# Side-chain changes in a minibinder directed at a HicA-family toxin

The target was a HicA-family addiction module toxin from Gammaproteobacteria, or possibly one domain of it. Its binding site spanned a helical face, neighbouring strands and loops, and the N-terminus.

Target sequence: MKKYSNNKDIQKLITNLLRNQWLYTSGRKHGKLHSPEGKRITVPTSPSDRRAYKNFLNDIQKLTR

Starting 94-residue minibinder: SNKIVDEIYEEIDEIFADIEEILELLDEPDDEVISKVKPINRVVRKVANRAIRLVSKGKLSKNSAKRIVRRAGRKAKRVVKKIVLAKLAALNHQ

Predicted structure:
């Protein structure tokens, strides 16, 4: 199974998004998630960057309501 | 029960990973490419969901469902490869 994140909860979230009309693309530094409506969300690369993870989860939550 | 559904979803996860690998040939695909790939992945999801429903009703075996989903995946990958190759050709003519 392709690994998008070292965080198990984030990995499960991403896999679920991809099953629900989201698309993943690689970048030079970060992967990106593309929402059904065309929003781009950067996937955090470092598990120690708590601010990036918090922003990522907030962005996903807003787009999946 | 739920094990069969998980196995079919694991098949589409693998198909999507393969499509993502094809897209890496473009480095960072633009919105045009992304908008063309999304409906291709949507067809794969629709095929998988229909196969799951038929298995749950006893109208389709697990092995037949996997074959149907893998066939849809092969078709999807061929279409994505054509899109990527056409984009690469267009970029080389700039």
């Amino acid at each position: 199974m392709k690994k998008y994140s070292n965080n198990k909860d984030i990995q499960k979230l991403i896999t679920n998004l991809l099953r629900n009309q989201w698309l993943y693309t690689s970048g030079r530094k970060h992967g990106k998630l593309h929402s059904p409506e065309g929003k781009r969300i950067t996937v955090p690369t470092s598990p120690s960057d708590r601010r990036a993870y918090k922003n990522f989860l907030n962005d996903i939550q807003k787009l999946t309501r | 029960s739920n094990k069969i559904v998980d196995e079919i979803y694991e098949e589409i996860d693998e198909i999507f990973a393969d499509i993502e690998e094809i897209l890496e040939l473009l480095d960072e695909p633009d919105d045009e490419v992304i908008s063309k790939v999304k409906p291709i992945n949507r067809v794969v999801r629709k095929v998988a969901n229909r196969a799951i429903r038929l298995v749950s009703k006893g109208k389709l075996s697990k092995n037949s469902a996997k074959r149907i989903v893998r066939r849809a995946g092969r078709k999807a990958k061929r279409v994505v490869k054509k899109i990527v190759l056409a984009k690469l050709a267009a970029l080389n003519h700039q």

The binder met this site with its first two helices and their connecting loop. All structures and outcomes were computed, not measured. Each round modified the best design so far, termed the baseline. Residues belong to the binder unless marked as the target's.

## Round 1: L85K

In predicted binding, the L85K variant paralleled the baseline and was not retained. Neither side chain at this helix 3 position touched the target consistently.

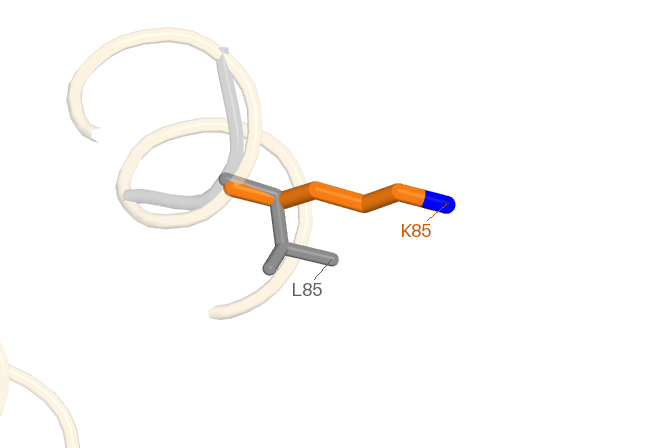
L85K, with the old side chain gray and the new orange; target residues, blue in close-ups, are too distant to appear. In every panel, a dashed line is a polar contact in that particular model; some don't hold up in repeat predictions, and the text doesn't count them.

## Round 2: I12H/E28D

For complex formation, I12H/E28D meant a predicted loss. In helix 1, histidine rested against target R19, which isoleucine had only grazed. In the loop, D28 replaced glancing contacts with a salt bridge to target K32. These apparent gains left the loss unexplained.

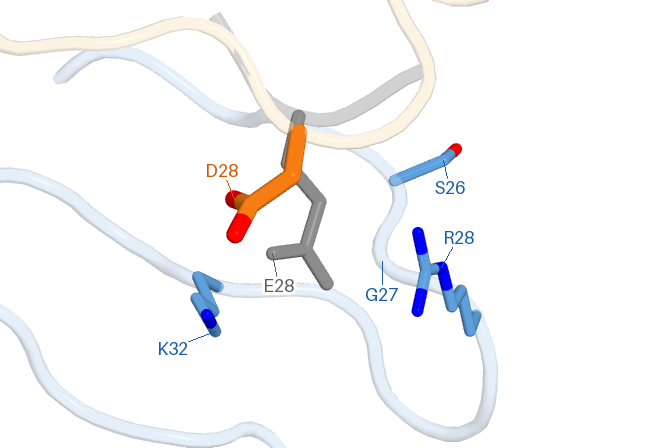
E28D beside target S26, G27, R28 and K32.

## Round 3: Y9F/I34V

Y9F/I34V severely compromised predicted affinity. Position 9 in helix 1 still lay against target R19, and position 34 in helix 2 against target L23 and H34. The missing hydroxyl or the smaller hydrophobic side chain may have mattered, but their effects were not separated.

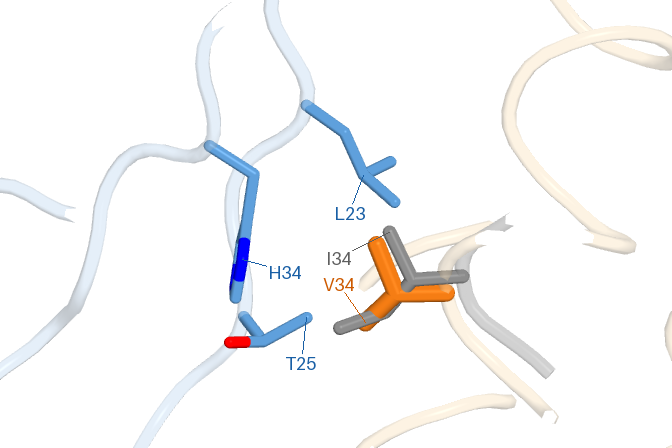
I34V with target L23, T25 and H34.

## Round 4: I12L

The I12L variant outperformed the baseline in predicted binding and replaced it. Both isomers merely brushed target R19, so the contacts offered no explanation. Leucine's greater helix propensity may have steadied helix 1.

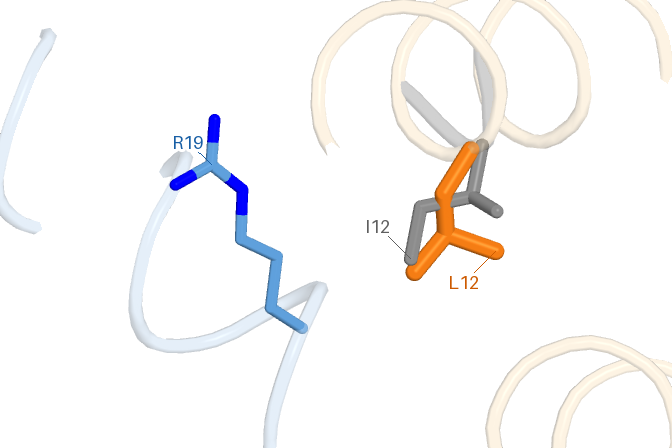
I12L near target R19.

## Round 5: E20A/E24K

E20A/E24K brought a computed gain in complex formation and was carried forward. In helix 1, E20 had formed a salt bridge with target K2 and a hydrogen bond with target Y4; alanine simply nestled against target K2 and Y24. K24 gave up a hydrogen bond to target S26 and faced target K2 with a like charge.

Meanwhile, E21 paired with target K2, D13 met target T15, and the A17 backbone hydrogen-bonded to target Y4. A smaller residue 20 may have let the helix settle better, although neither change was tested alone.

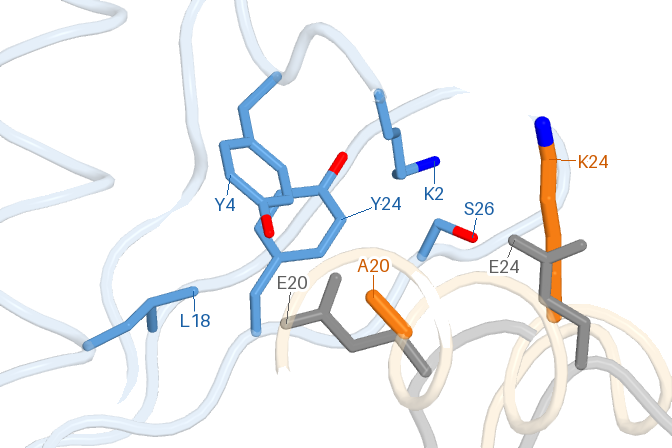
E20A/E24K among target K2, Y4, L18, Y24 and S26.

## Round 6: D13N/K24Q

D13N/K24Q sharply reduced predicted affinity, leaving no reliable model of the complex. D13 in helix 1 had touched target M1 and T15 and formed a salt bridge with target R19. Neutralizing it plausibly cost more than was gained by removing the K24 charge near target K2.

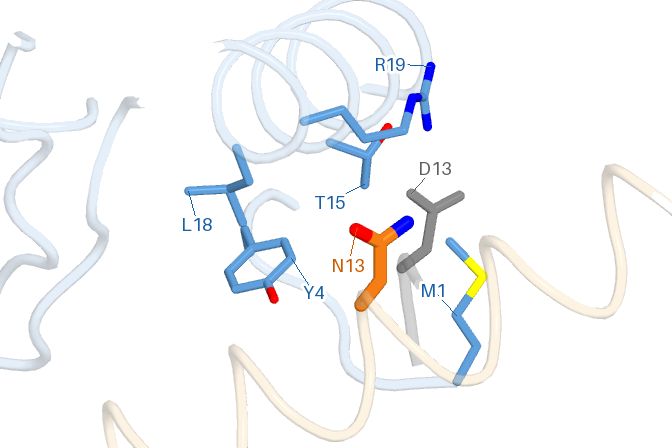
D13N with target M1, T15 and R19.

## Round 7: D31E/I34V

In modelled binding, D31E/I34V underperformed the baseline. The longer E31 in helix 2 preserved the salt bridge to target R40, and V34 still met target L23 and H34, but D27 lost its hold on target R28. I34V had now appeared in two losing pairs, suggesting, without proving, a preference for isoleucine.

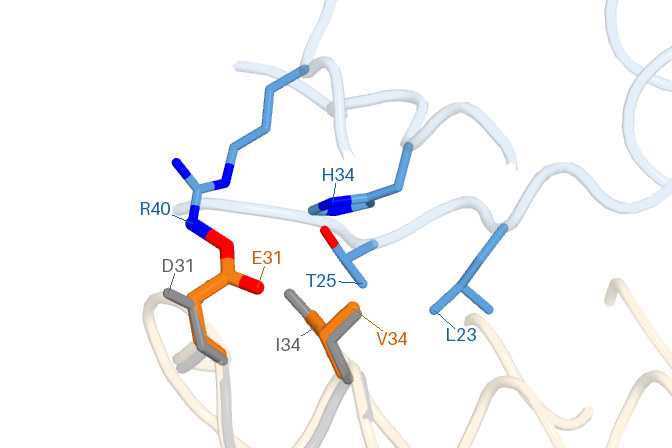
D31E/I34V with target L23, T25, H34 and R40.

## Round 8: Y9E/K38Q

The predicted consequence of Y9E/K38Q was a large loss in complex formation. E9 touched target R19 without forming a salt bridge. In helix 2, Q38 kept lysine's contacts with target L23 and S35 and added a hydrogen bond to the target H34 backbone. However, D13, A17 and D27 lost contacts, perhaps reflecting a shift across the interface.

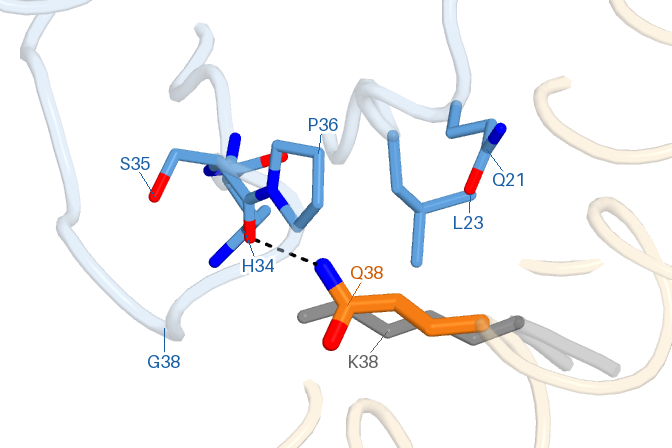
K38Q beside target L23, H34 and S35.

## Round 9: F16L

F16L alone greatly weakened predicted affinity. Leucine in helix 1 still reached target L18, but A17 lost its hydrogen bond to target Y4, and V37 parted from target L23. The larger aromatic ring probably supplied packing that kept both helices seated.

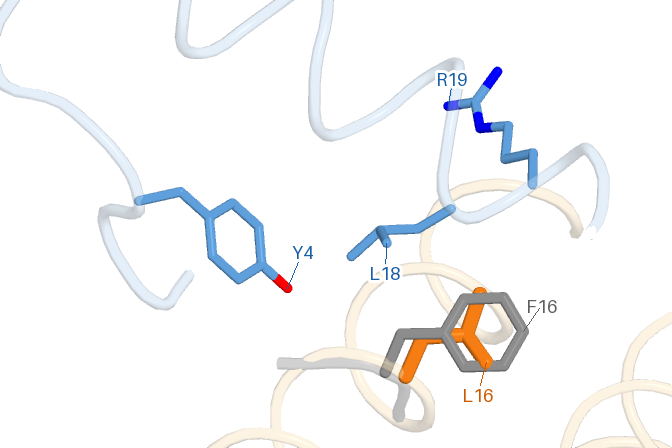
F16L with target Y4, L18 and R19.

## Round 10: A17M/P29Q

The A17M/P29Q variant fell far below the baseline in predicted binding and could not be placed with confidence. A17 had fitted against target K2 and Y4, and P29 in the loop against target T25. Methionine may have crowded the interface, or removing proline may have loosened the loop.

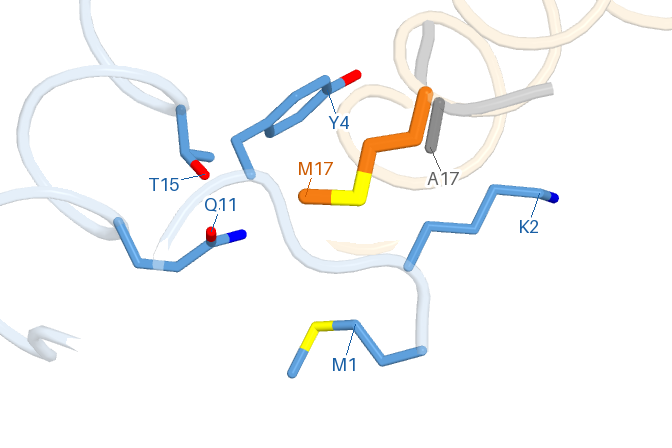
A17M among target M1, K2, Y4, Q11 and T15.

## Round 11: K38L/N41L

For complex formation, K38L/N41L produced a large computed loss. Both helix 2 leucines lay against target L23, which N41 had scarcely reached. Yet the hydrogen bond from K38 to the target S35 backbone disappeared, as did those made by A17 and D27. Added hydrophobic contact apparently could not compensate.

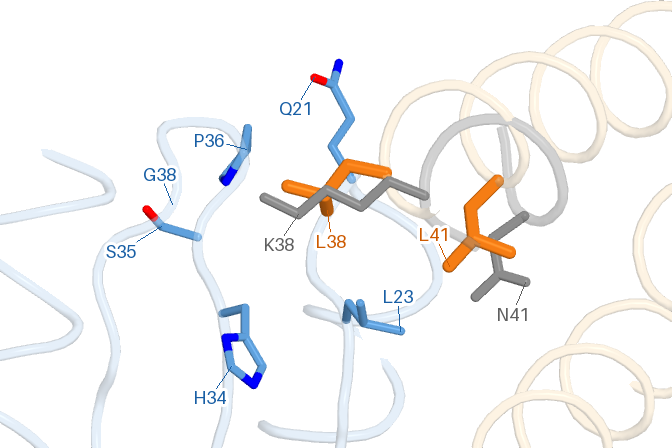
K38L/N41L near target Q21, L23, H34 and S35.

## Round 12: D13N/A17Q

D13N/A17Q heavily compromised expected affinity, and no dependable bound arrangement emerged. The pair removed the charge facing target R19 and added bulk beside target K2 and Y4. Either could have been responsible, echoing rounds 6 and 10.

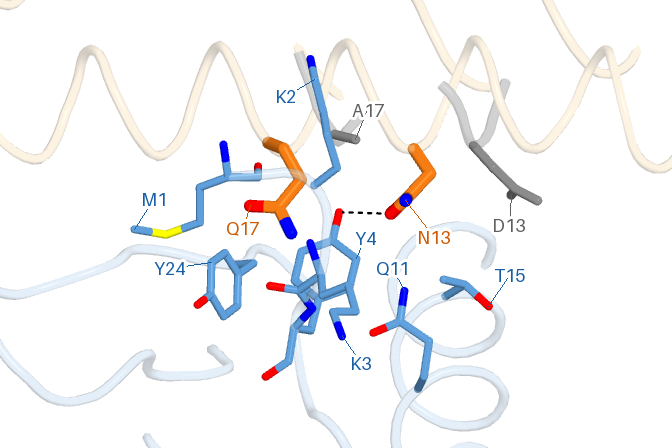
D13N/A17Q with target M1, K2, Y4 and T15.

## Round 13: Y9K/D13Y

Predicted binding of Y9K/D13Y trailed the baseline by a wide margin, and the binder's placement became uncertain. Both original residues had engaged target R19. Introducing a positive charge while removing the acidic partner probably made this surface unsuitable for arginine.

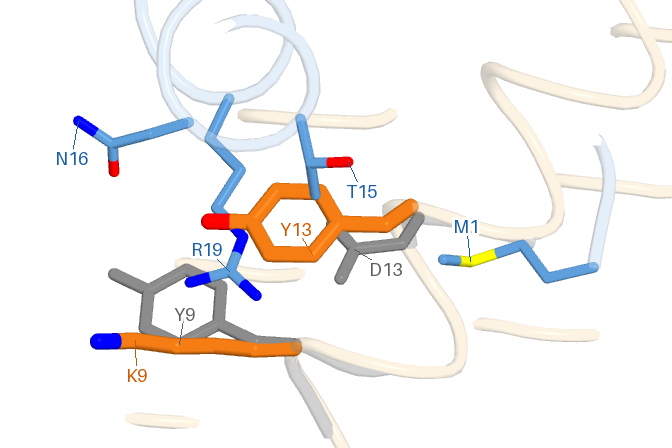
Y9K/D13Y superimposed on the baseline pose, with target M1, T15, N16 and R19.

## Round 14: L12I/E28L

L12I/E28L led to a steep predicted loss in complex formation, with no trustworthy docked structure. It reversed the favorable change of round 4 and removed the baseline's salt bridge between E28 and target K32. Both may have contributed.

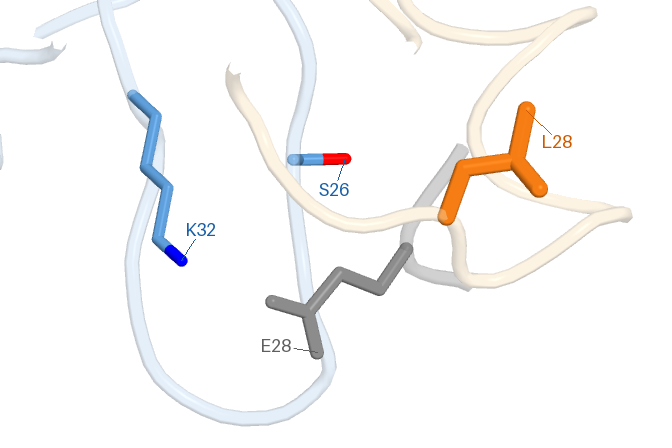
E28L superimposed on the baseline pose, with target S26 and K32.

## Round 15: K24E/R45T

K24E/R45T boosted predicted affinity and became the baseline. The restored E24 took over from E21 as the partner of target K2 and hydrogen-bonded to target S26. In helix 2, R45 had bonded to the target backbone at L18 and R19 and leaned on target Q21, whereas threonine only skimmed target R19. D27 also let go of target R28. Better charge pairing may have outweighed these losses, but threonine's contribution was not isolated.

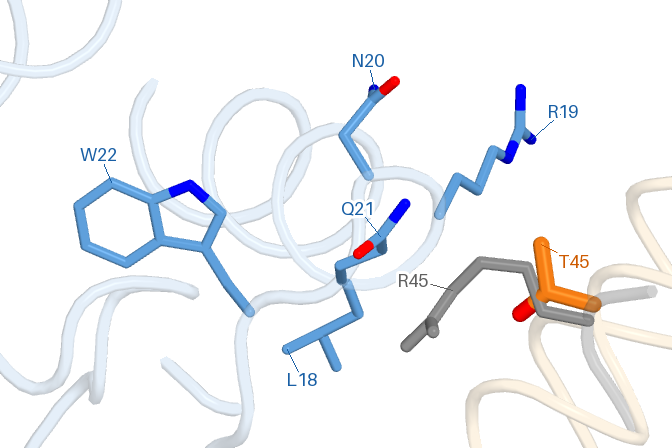
R45T beside target L18, R19, Q21 and W22.

## Round 16: S64A

The S64A variant roughly matched the baseline in predicted binding and was set aside. Neither serine nor alanine at this helix 3 position made lasting contact with the target.

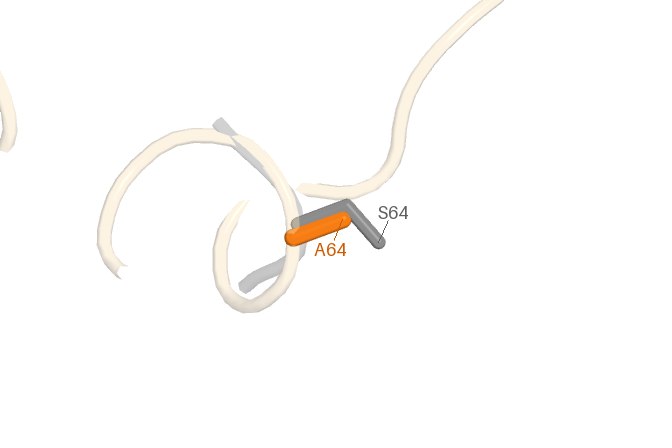
S64A, with no target residue near enough to show.

## Round 17: E24R/R42L

E24R/R42L made little difference to computed complex formation and was not adopted. R24 kept the hydrogen bond to target S26 but brought a like charge near target K2, which paired with E21 again. In helix 2, L42 retained packing against target Q21 without arginine's hydrogen bond. Compensation by E21 may explain why charge reversal was tolerated here and in round 5.

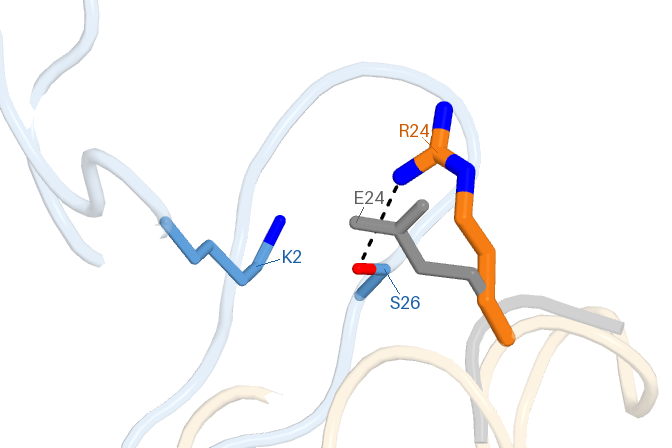
E24R with target K2 and S26.

## Round 18: V79K

V79K left predicted affinity essentially intact and was not kept. Like the valine it replaced in helix 3, lysine had no persistent target partner.

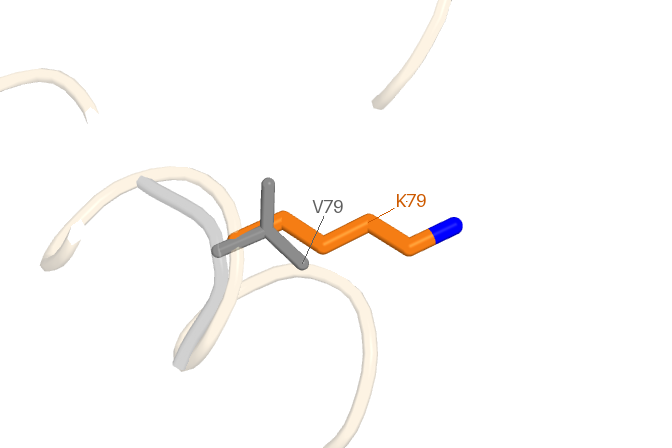
V79K, with no target residue within drawing range.

## The final design and the target's preferences

The best design came from round 15 and was predicted to bind far better than the start, with a confidently modelled interface. It carried I12L/E20A/R45T, position 24 having returned to glutamate.

Final sequence: SNKIVDEIYEELDEIFADIAEILELLDEPDDEVISKVKPINRVVTKVANRAIRLVSKGKLSKNSAKRIVRRAGRKAKRVVKKIVLAKLAALNHQ

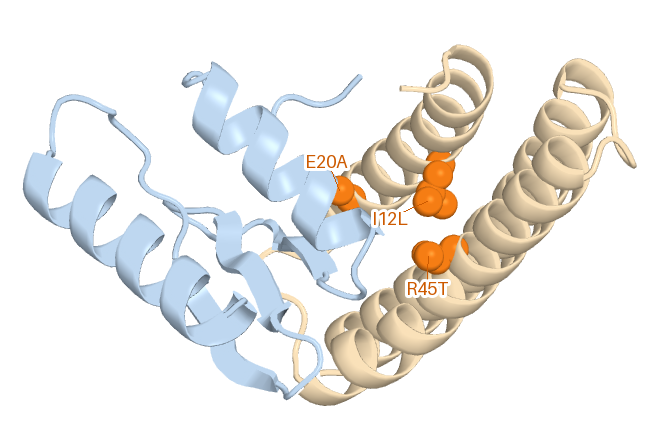
The final complex, with the target pale blue, the binder pale orange and side chains differing from the start as orange spheres.

In helix 1, the predictions favored aromatic F16 against target L18, leucine at 12, Y9 and acidic D13 at target R19, and small residues at 17 and 20 beside the target's N-terminus. Only the preferences at 12 and 16 rested on single changes; the others were inferred from pairs.

In the loop and helix 2, the favored design offered acidic E28 and D31 to target K32 and R40, P29 to target T25, hydrophobic I34 and V37 to target L23, and a K38 hydrogen bond to the target S35 backbone. Position 24 tolerated either charge, arginine appeared dispensable at 42 and 45, and the tested helix 3 changes were neutral.

The predictions argued against replacing F16 with leucine and, less directly, against neutralizing D13, enlarging A17, shortening I34, replacing Y9 or P29, or trading the polar contacts at 28 and 38 for hydrophobic side chains.